# Tuning a minibinder against mouse FKBP6

The target is the FKBP-type domain of mouse FKBP6, an inactive peptidyl-prolyl cis-trans isomerase, and the starting design is a 91-residue minibinder. All structures here are predicted, and every change in binding comes from a computational assessment of those structures, not from measurement.

Target sequence: DASVLVKYSGYLEHMDKPFDSNCFRKTPRLMKLGEDITLWGMELGLLSMRKGELARFLFKPAYAYGTLGCPPLIPPNATVLFEIELIDFL

Starting design: GKPKFRLGMVLIKDENGELVRPVKYLESLDDNPIPKDIYKKIKEEYEKYVKEAEEKYGDDEEAIEIALFEKLIEIFEENGIEVEPELEYLN

Computed backbone of the complex, before any changes:
């Protein structure tokens, strides 16, 4: 429904380097809830946030990429961690 | 089993005791997903309450955040979701 602007980093549970991140880019990522690569756990996490907040989300596979993963970066049955800053709502 | 989450908030305050901002966390503690229709119900109820809390507490940001934290726990539990709440203050 809503679009949000975020800065984020996504990590596999055991890794220090993110599999995806926009925290070093000059512009925040526009994320449209319910459509993009949006994990449905991400929609739940973002619901809890207000503008300007920082949050960490830890999602077991059912809330993330499931039994299929997203090869080559996300293996099957992966638990993932996201660190997110909610910049604004549009 | 039931969906289960840890829902946390750290209230960070400056040298004057003023809330700088919350840092929030949400961790799924089991692999049972919330059904999508239940999620939509939760979303609608919570978003309505956010507006009410902001009107009620005005510029008292700490009161708003505590009220929202407690309300989200209540809504989750009403919908069969177990919650382990964690609220912490840092200076």
């Amino acid at each position: 429904d809503a679009s949000v602007l975020v800065k984020y980093s996504g990590y596999l549970e055991h890794m220090d380097k993110p599999f995806d991140s926009n925290c070093f880019r000059k512009t925040p990522r526009l994320m449209k809830l319910g459509e993009d690569i949006t994990l449905w756990g991400m929609e739940l996490g973002l619901l809890s946030m207000r503008k300007g907040e920082l949050a960490r989300f830890l999602f077991k596979p059912a809330y993330a990429y499931g039994t299929l993963g997203c090869p080559p970066l996300i293996p099957p049955n992966a638990t993932v961690l996201f660190e997110i800053e909610l910049i604004d709502f549009l | 089993g039931k969906p289960k989450f840890r829902l946390g908030m750290v209230l960070i305050k400056d040298e004057n005791g003023e809330l700088v901002r919350p840092v929030k966390y949400l961790e799924s503690l089991d692999d049972n997903p919330i059904p999508k229709d239940i999620y939509k119900k939760i979303k609608e109820e919570y978003e309505k309450y956010v507006k009410e809390a902001e009107e009620k507490y005005g510029d008292d940001e700490e009161a708003i955040e505590i009220a929202l934290f407690e309300k989200l726990i209540e809504i989750f539990e009403e919908n069969g979701i177990e919650v382990e709440p964690e609220l912490e203050y840092l200076n």

The binder's second strand pairs with a target strand, forming backbone hydrogen bonds from K24, L26 and S28 to the target's L54, R56 and L58. The following loop passes the target's A62 and Y63. Helix 1 rests on the target's W40, E43, L44 and L47, while E54, E61 and E65, from both binder helices, form salt bridges with target R50.

Each candidate is made from the reference, the best design so far, and compared with it. Residues belong to the binder unless identified as the target's.

## Helix 1 and the paired strand

The first candidate combines K36I and E54H, both in helix 1, and is predicted to destabilize the complex. I36 packs against target W40, which the lysine only grazed, but H54 gives up the salt bridge to target R50. Histidine cannot supply a negative charge, so that loss may outweigh the added packing, though neither mutation is tested alone.

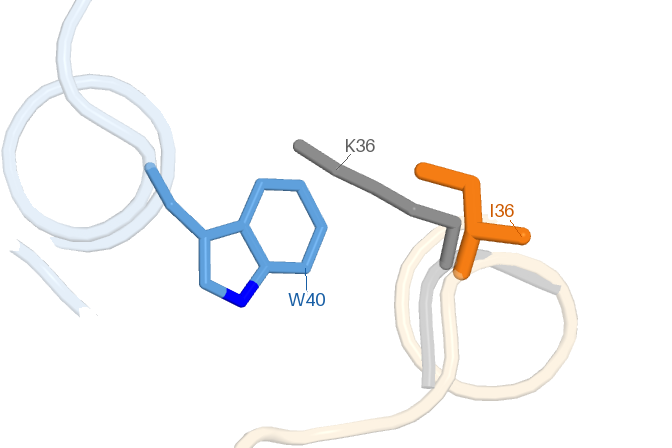
K36I beside target W40, with the old side chain gray, the new one orange and the target's residues blue. Here and below, any dashes link polar atoms that lie close in one sampled model; the text counts only contacts that most of the models share.

Y25M and E27R in the strand, with Y46F and F76V in the helices, make the binder far less likely to bind, by the model. In the reference, Y25, E27 and Y46 lie against the target's R56, L58 and L47, respectively, and F76 brushes target L44. The candidate has no reliable predicted placement, so its contacts cannot show which mutation is responsible.

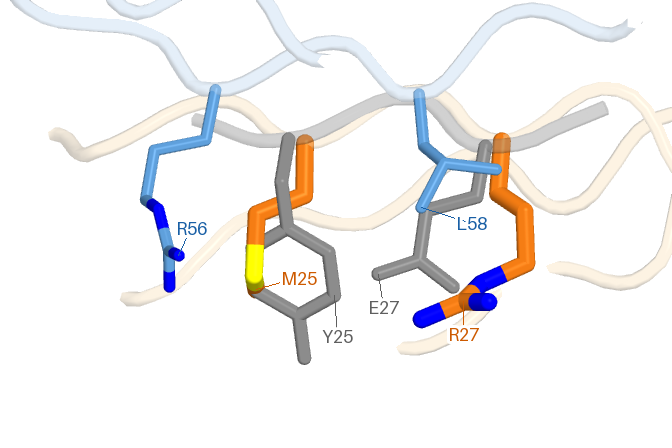
E27R and Y25M, shown with target R56 and L58.

Next come F5L and R21L with L26V and I34Y, a set predicted to destabilize the complex severely. L5 keeps the phenylalanine's partners, but L21 leaves target L54, and the shorter V26 no longer reaches target L44. In the loop, Y34 loses the backbone hydrogen bond to target Y63, and S28 and Y39 also lose hydrogen bonds. Small losses across the interface may be adding up.

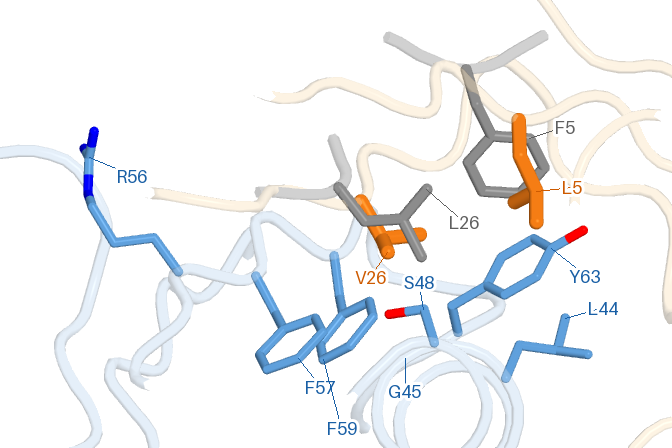
L26V and F5L among target residues including L44, F57 and Y63.

Y39F alone leaves predicted stability essentially unchanged. Removing the hydroxyl from this helix 1 residue costs a hydrogen bond to the backbone of target E43, but the ring still packs on the target's W40, E43 and L44. The ring appears to be the useful part, and the starting design remains the reference.

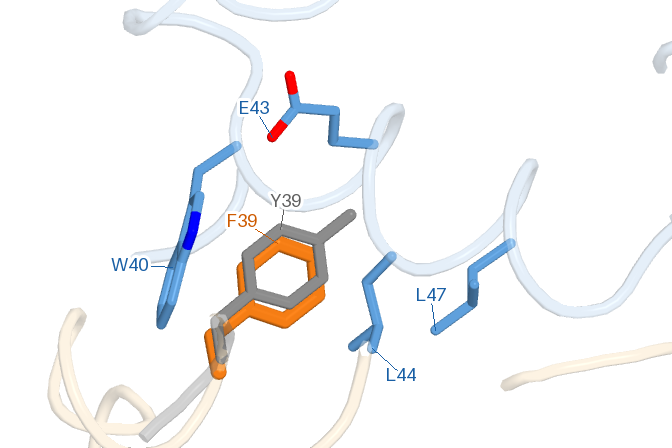
Y39F with target W40, E43, L44 and L47.

With L26I, the binder is about as likely to bind, by the model. Isoleucine loses the contact with target L44, and S28 drops a hydrogen bond, but the packing on target F57 and the backbone pairing at position 26 survive.

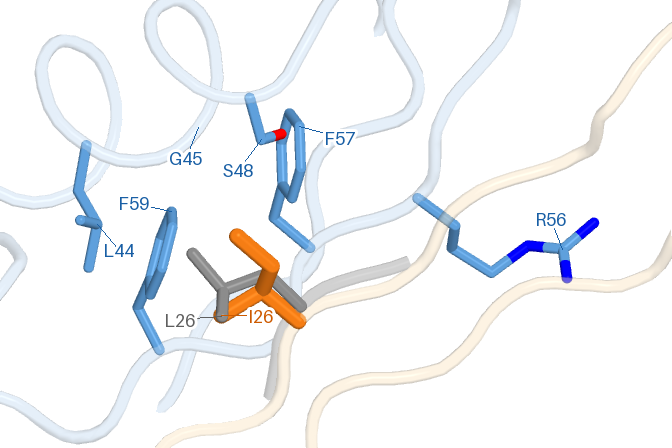
L26I near target L44, F57 and F59.

L26T also has no appreciable effect on predicted stability. Although smaller and polar, threonine suits a strand and keeps the same backbone bonds and the contact with target F57. Reaching target L44 from here therefore seems dispensable, and neither substitution is carried forward.

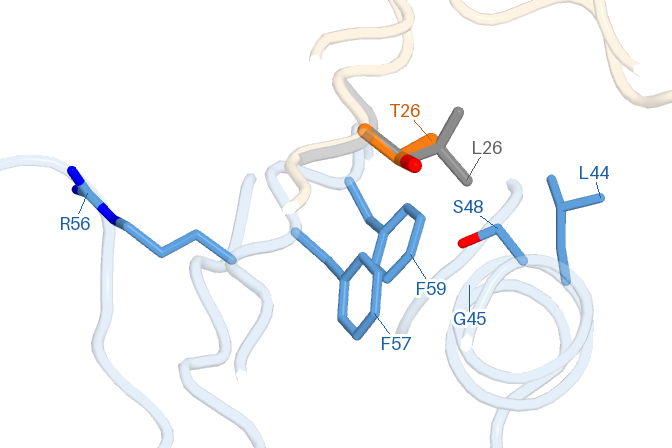
L26T near target L44, F57 and F59.

## The loop and its neighbors

A candidate carrying D30E, I34V, Y39F and E47Q is predicted to leave the complex about as stable as the reference. E30 stays at the fringe, as the aspartate did. V34 exchanges packing on the target's W40 and L44 for packing on target Y63 and a backbone hydrogen bond to target W40. F39 keeps its ring contacts, while Q47 draws back from target L47. These conservative changes may be individually harmless or may offset one another.

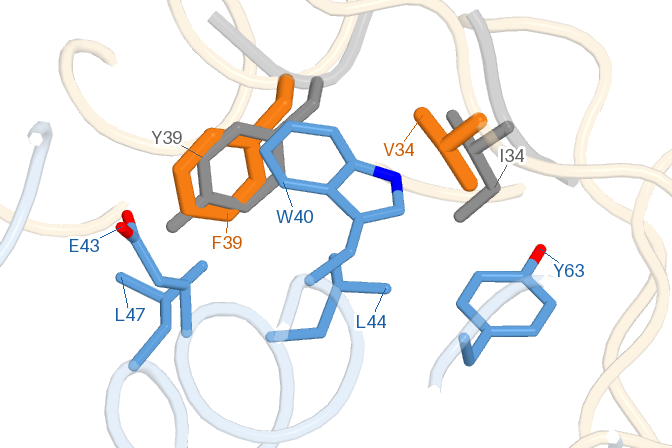
Y39F and I34V with target W40, E43, L44, L47 and Y63.

Pairing D31K in the loop with L72F in helix 2 makes binding less likely, by the model. D31 packs on target A62 and hydrogen bonds to its backbone, whereas K31 makes only glancing contact. Lysine cannot accept a hydrogen bond as a carboxylate does, and it brings positive charge toward target K60. That is a plausible cause, but the bulkier F72, now packed against target S48, could also contribute.

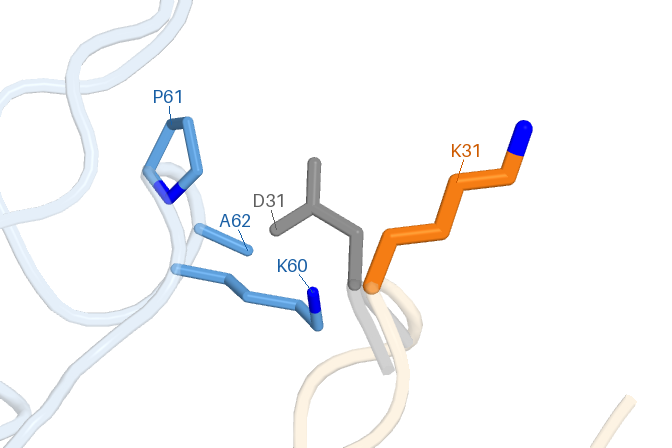
D31K beside target K60, P61 and A62.

## Along the strand

P22K, near the start of the paired strand, is predicted to stabilize the complex. Proline simply packs against target E53, while lysine keeps that contact and adds a salt bridge. The charge pairing probably outweighs the nearby like charge of target R50, and removing proline may also suit the strand. This candidate becomes the reference.

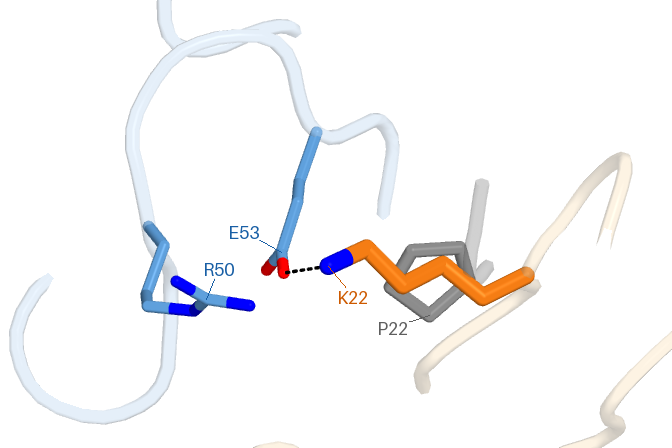
P22K with target R50 and E53.

On this background, F5L makes no real difference to the predicted likelihood of binding. The leucine, in the binder's first strand, still meets target L44 but no longer reaches target Y63, which P33 now contacts. An aromatic ring seems unnecessary at position 5. The reference stays as it is.

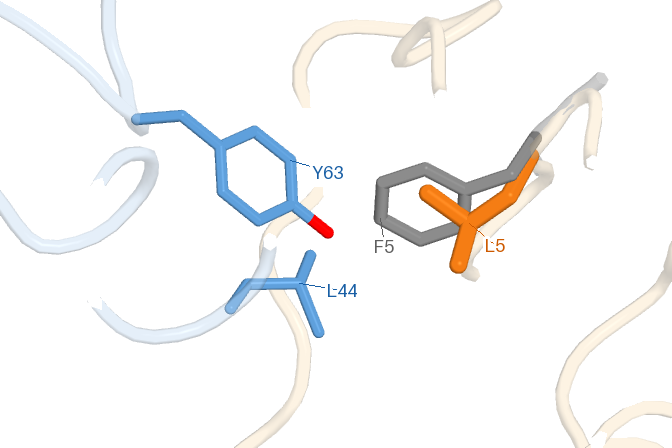
F5L with target L44 and Y63.

Combining F5L with R21G, S28T and E47Q yields a binder that is more likely to bind, by the model. T28 preserves serine's hydrogen bonds to the target's L58 and K60 and its packing on target Y63. L5 and Q47 make lighter contact than their predecessors, and G21 gives up a marginal one. Nearby, D31 gains packing on target P61, and P33 on target Y63. Threonine's preference for strands may help, but the contacts offer no clear explanation and no mutation can take the credit alone. All four enter the reference.

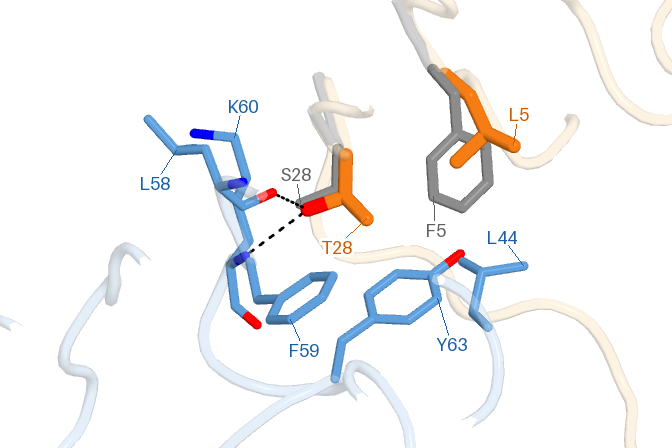
S28T and F5L with target L44, L58, K60 and Y63.

## Where the helices and strand meet the target

T28P, Y39F, E61Y and L72M together bring a large predicted destabilization. Proline has no backbone NH to donate, and P28 loses the hydrogen bonds to the target's L58 and K60. L26 also loses its pairing with target R56 and its packing on target F57. In helix 2, Y61 abandons the salt bridge to target R50, while M72, like F39 in helix 1, keeps its packing. Disrupted strand pairing and the lost charge are the likeliest causes.

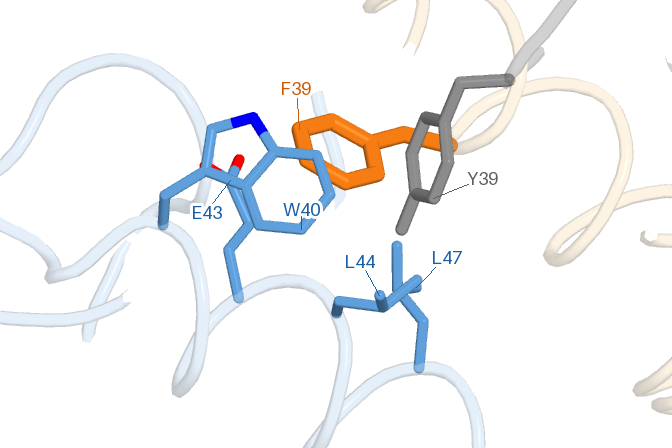
Y39F with target W40, E43, L44 and L47, the old binder superimposed on the new pose.

Tried alone on the current reference, Y39F is again neutral for predicted stability. The ring keeps its contacts, here including target L47, and only the hydroxyl's hydrogen bond goes. This suggests that the previous candidate suffered from its other mutations.

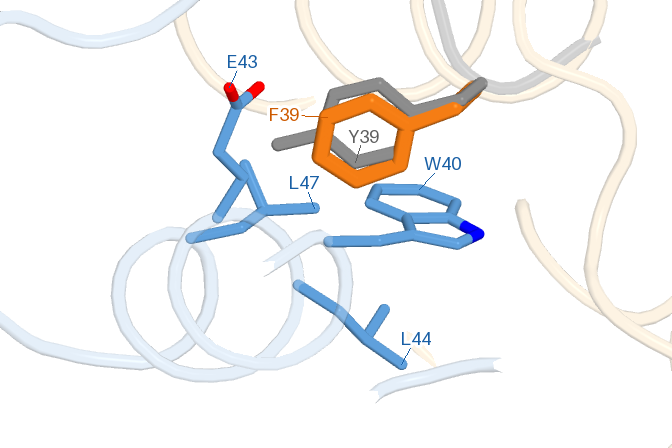
Y39F against target W40, E43, L44 and L47.

L26V with Y46V leaves the binder much less likely to bind, by the model. V26 loses target L44 but keeps its strand pairing, and V46 still touches target L47. Since isoleucine and threonine were tolerated at position 26 in the starting design, suspicion leans toward Y46V, which replaces a large ring with a small side chain poorly suited to helices. Still, valine at 26 has appeared only in strongly destabilized candidates and cannot be cleared.

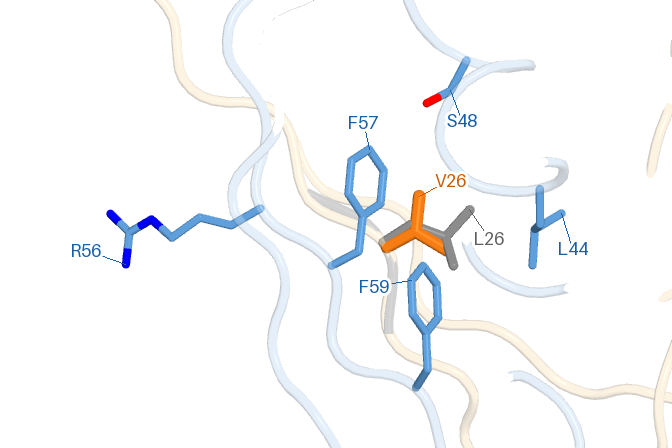
L26V near target L44, R56 and F57.

Y39F joined by K43R, one helical turn away, is predicted to stabilize the complex. F39 packs as before. K43 forms a salt bridge with target E43 and touches target L47, whereas R43 gives up the bridge and packs on both L33 and L47 of the target. I34 and I42 gain contacts too, although K24 and D31 lose some. Because Y39F alone was neutral on this reference, arginine's longer reach is the likely source of the gain, possibly aided by F39. Both mutations are carried forward.

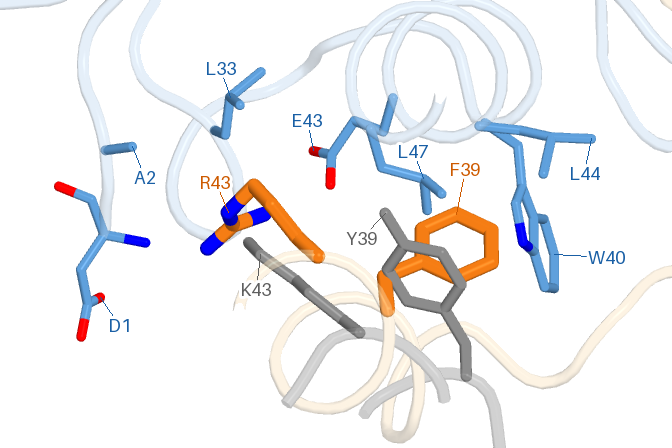
Y39F and K43R among target residues including L33, W40, E43 and L47.

Back in the strand, K24I leaves the predicted likelihood of binding about level. Isoleucine loses the salt bridge to target E53 but still packs against it, adds contact with target A55 and keeps the backbone bond to target R56. The new packing may compensate, especially with K22 available to pair with target E53. The reference is retained.

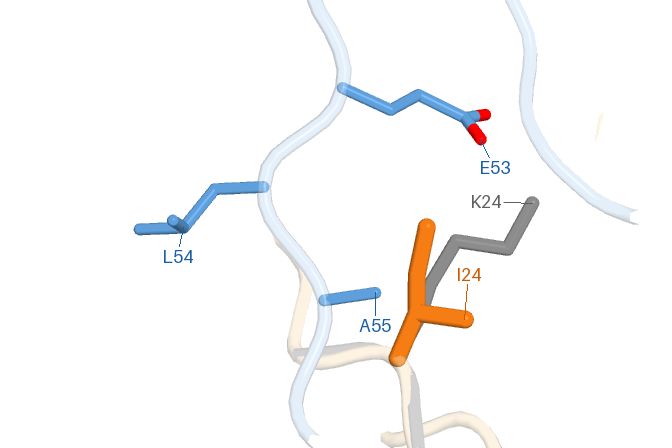
K24I with target E53, L54 and A55.

## The resulting design

The best design carries F5L, R21G, P22K, S28T, Y39F, K43R and E47Q. Its interface is modelled with confidence, and it is predicted to form a far more stable complex than the starting design.

Final sequence: GKPKLRLGMVLIKDENGELVGKVKYLETLDDNPIPKDIFKKIREEYQKYVKEAEEKYGDDEEAIEIALFEKLIEIFEENGIEVEPELEYLN

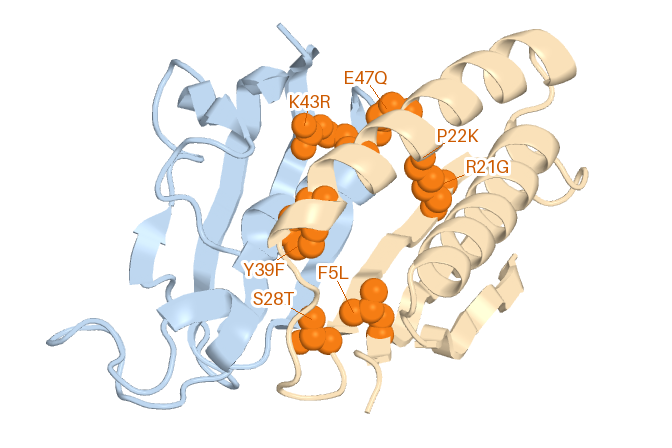
The whole final complex, with the target pale blue, the binder pale orange and the side chains that differ from the start as orange spheres.

## What this target wants from a binder

The predictions favor an intact strand at positions 24 to 28, paired with the target's R56 and L58. Leucine, isoleucine or threonine can serve at 26, and serine or threonine supplies the hydrogen-bonding hydroxyl at 28. Lysine at 22, opposite target E53, is the one gain shown by a lone mutation, while the charge at 24 appears optional once K22 is present.

On the target's helical patch around W40, L44 and L47, the predictions favor broad packing: an aromatic ring at 39, with or without a hydroxyl, arginine at 43 and probably tyrosine at 46. They also favor keeping D31 by the backbone of target A62 and glutamates around target R50.

Proline at 28, lysine at 31, valine at 26 or 46, and loss of the negative charge at 54 or 61 are best avoided. Each appears only alongside other mutations in candidates predicted to be less stable, so these cautions remain inferences.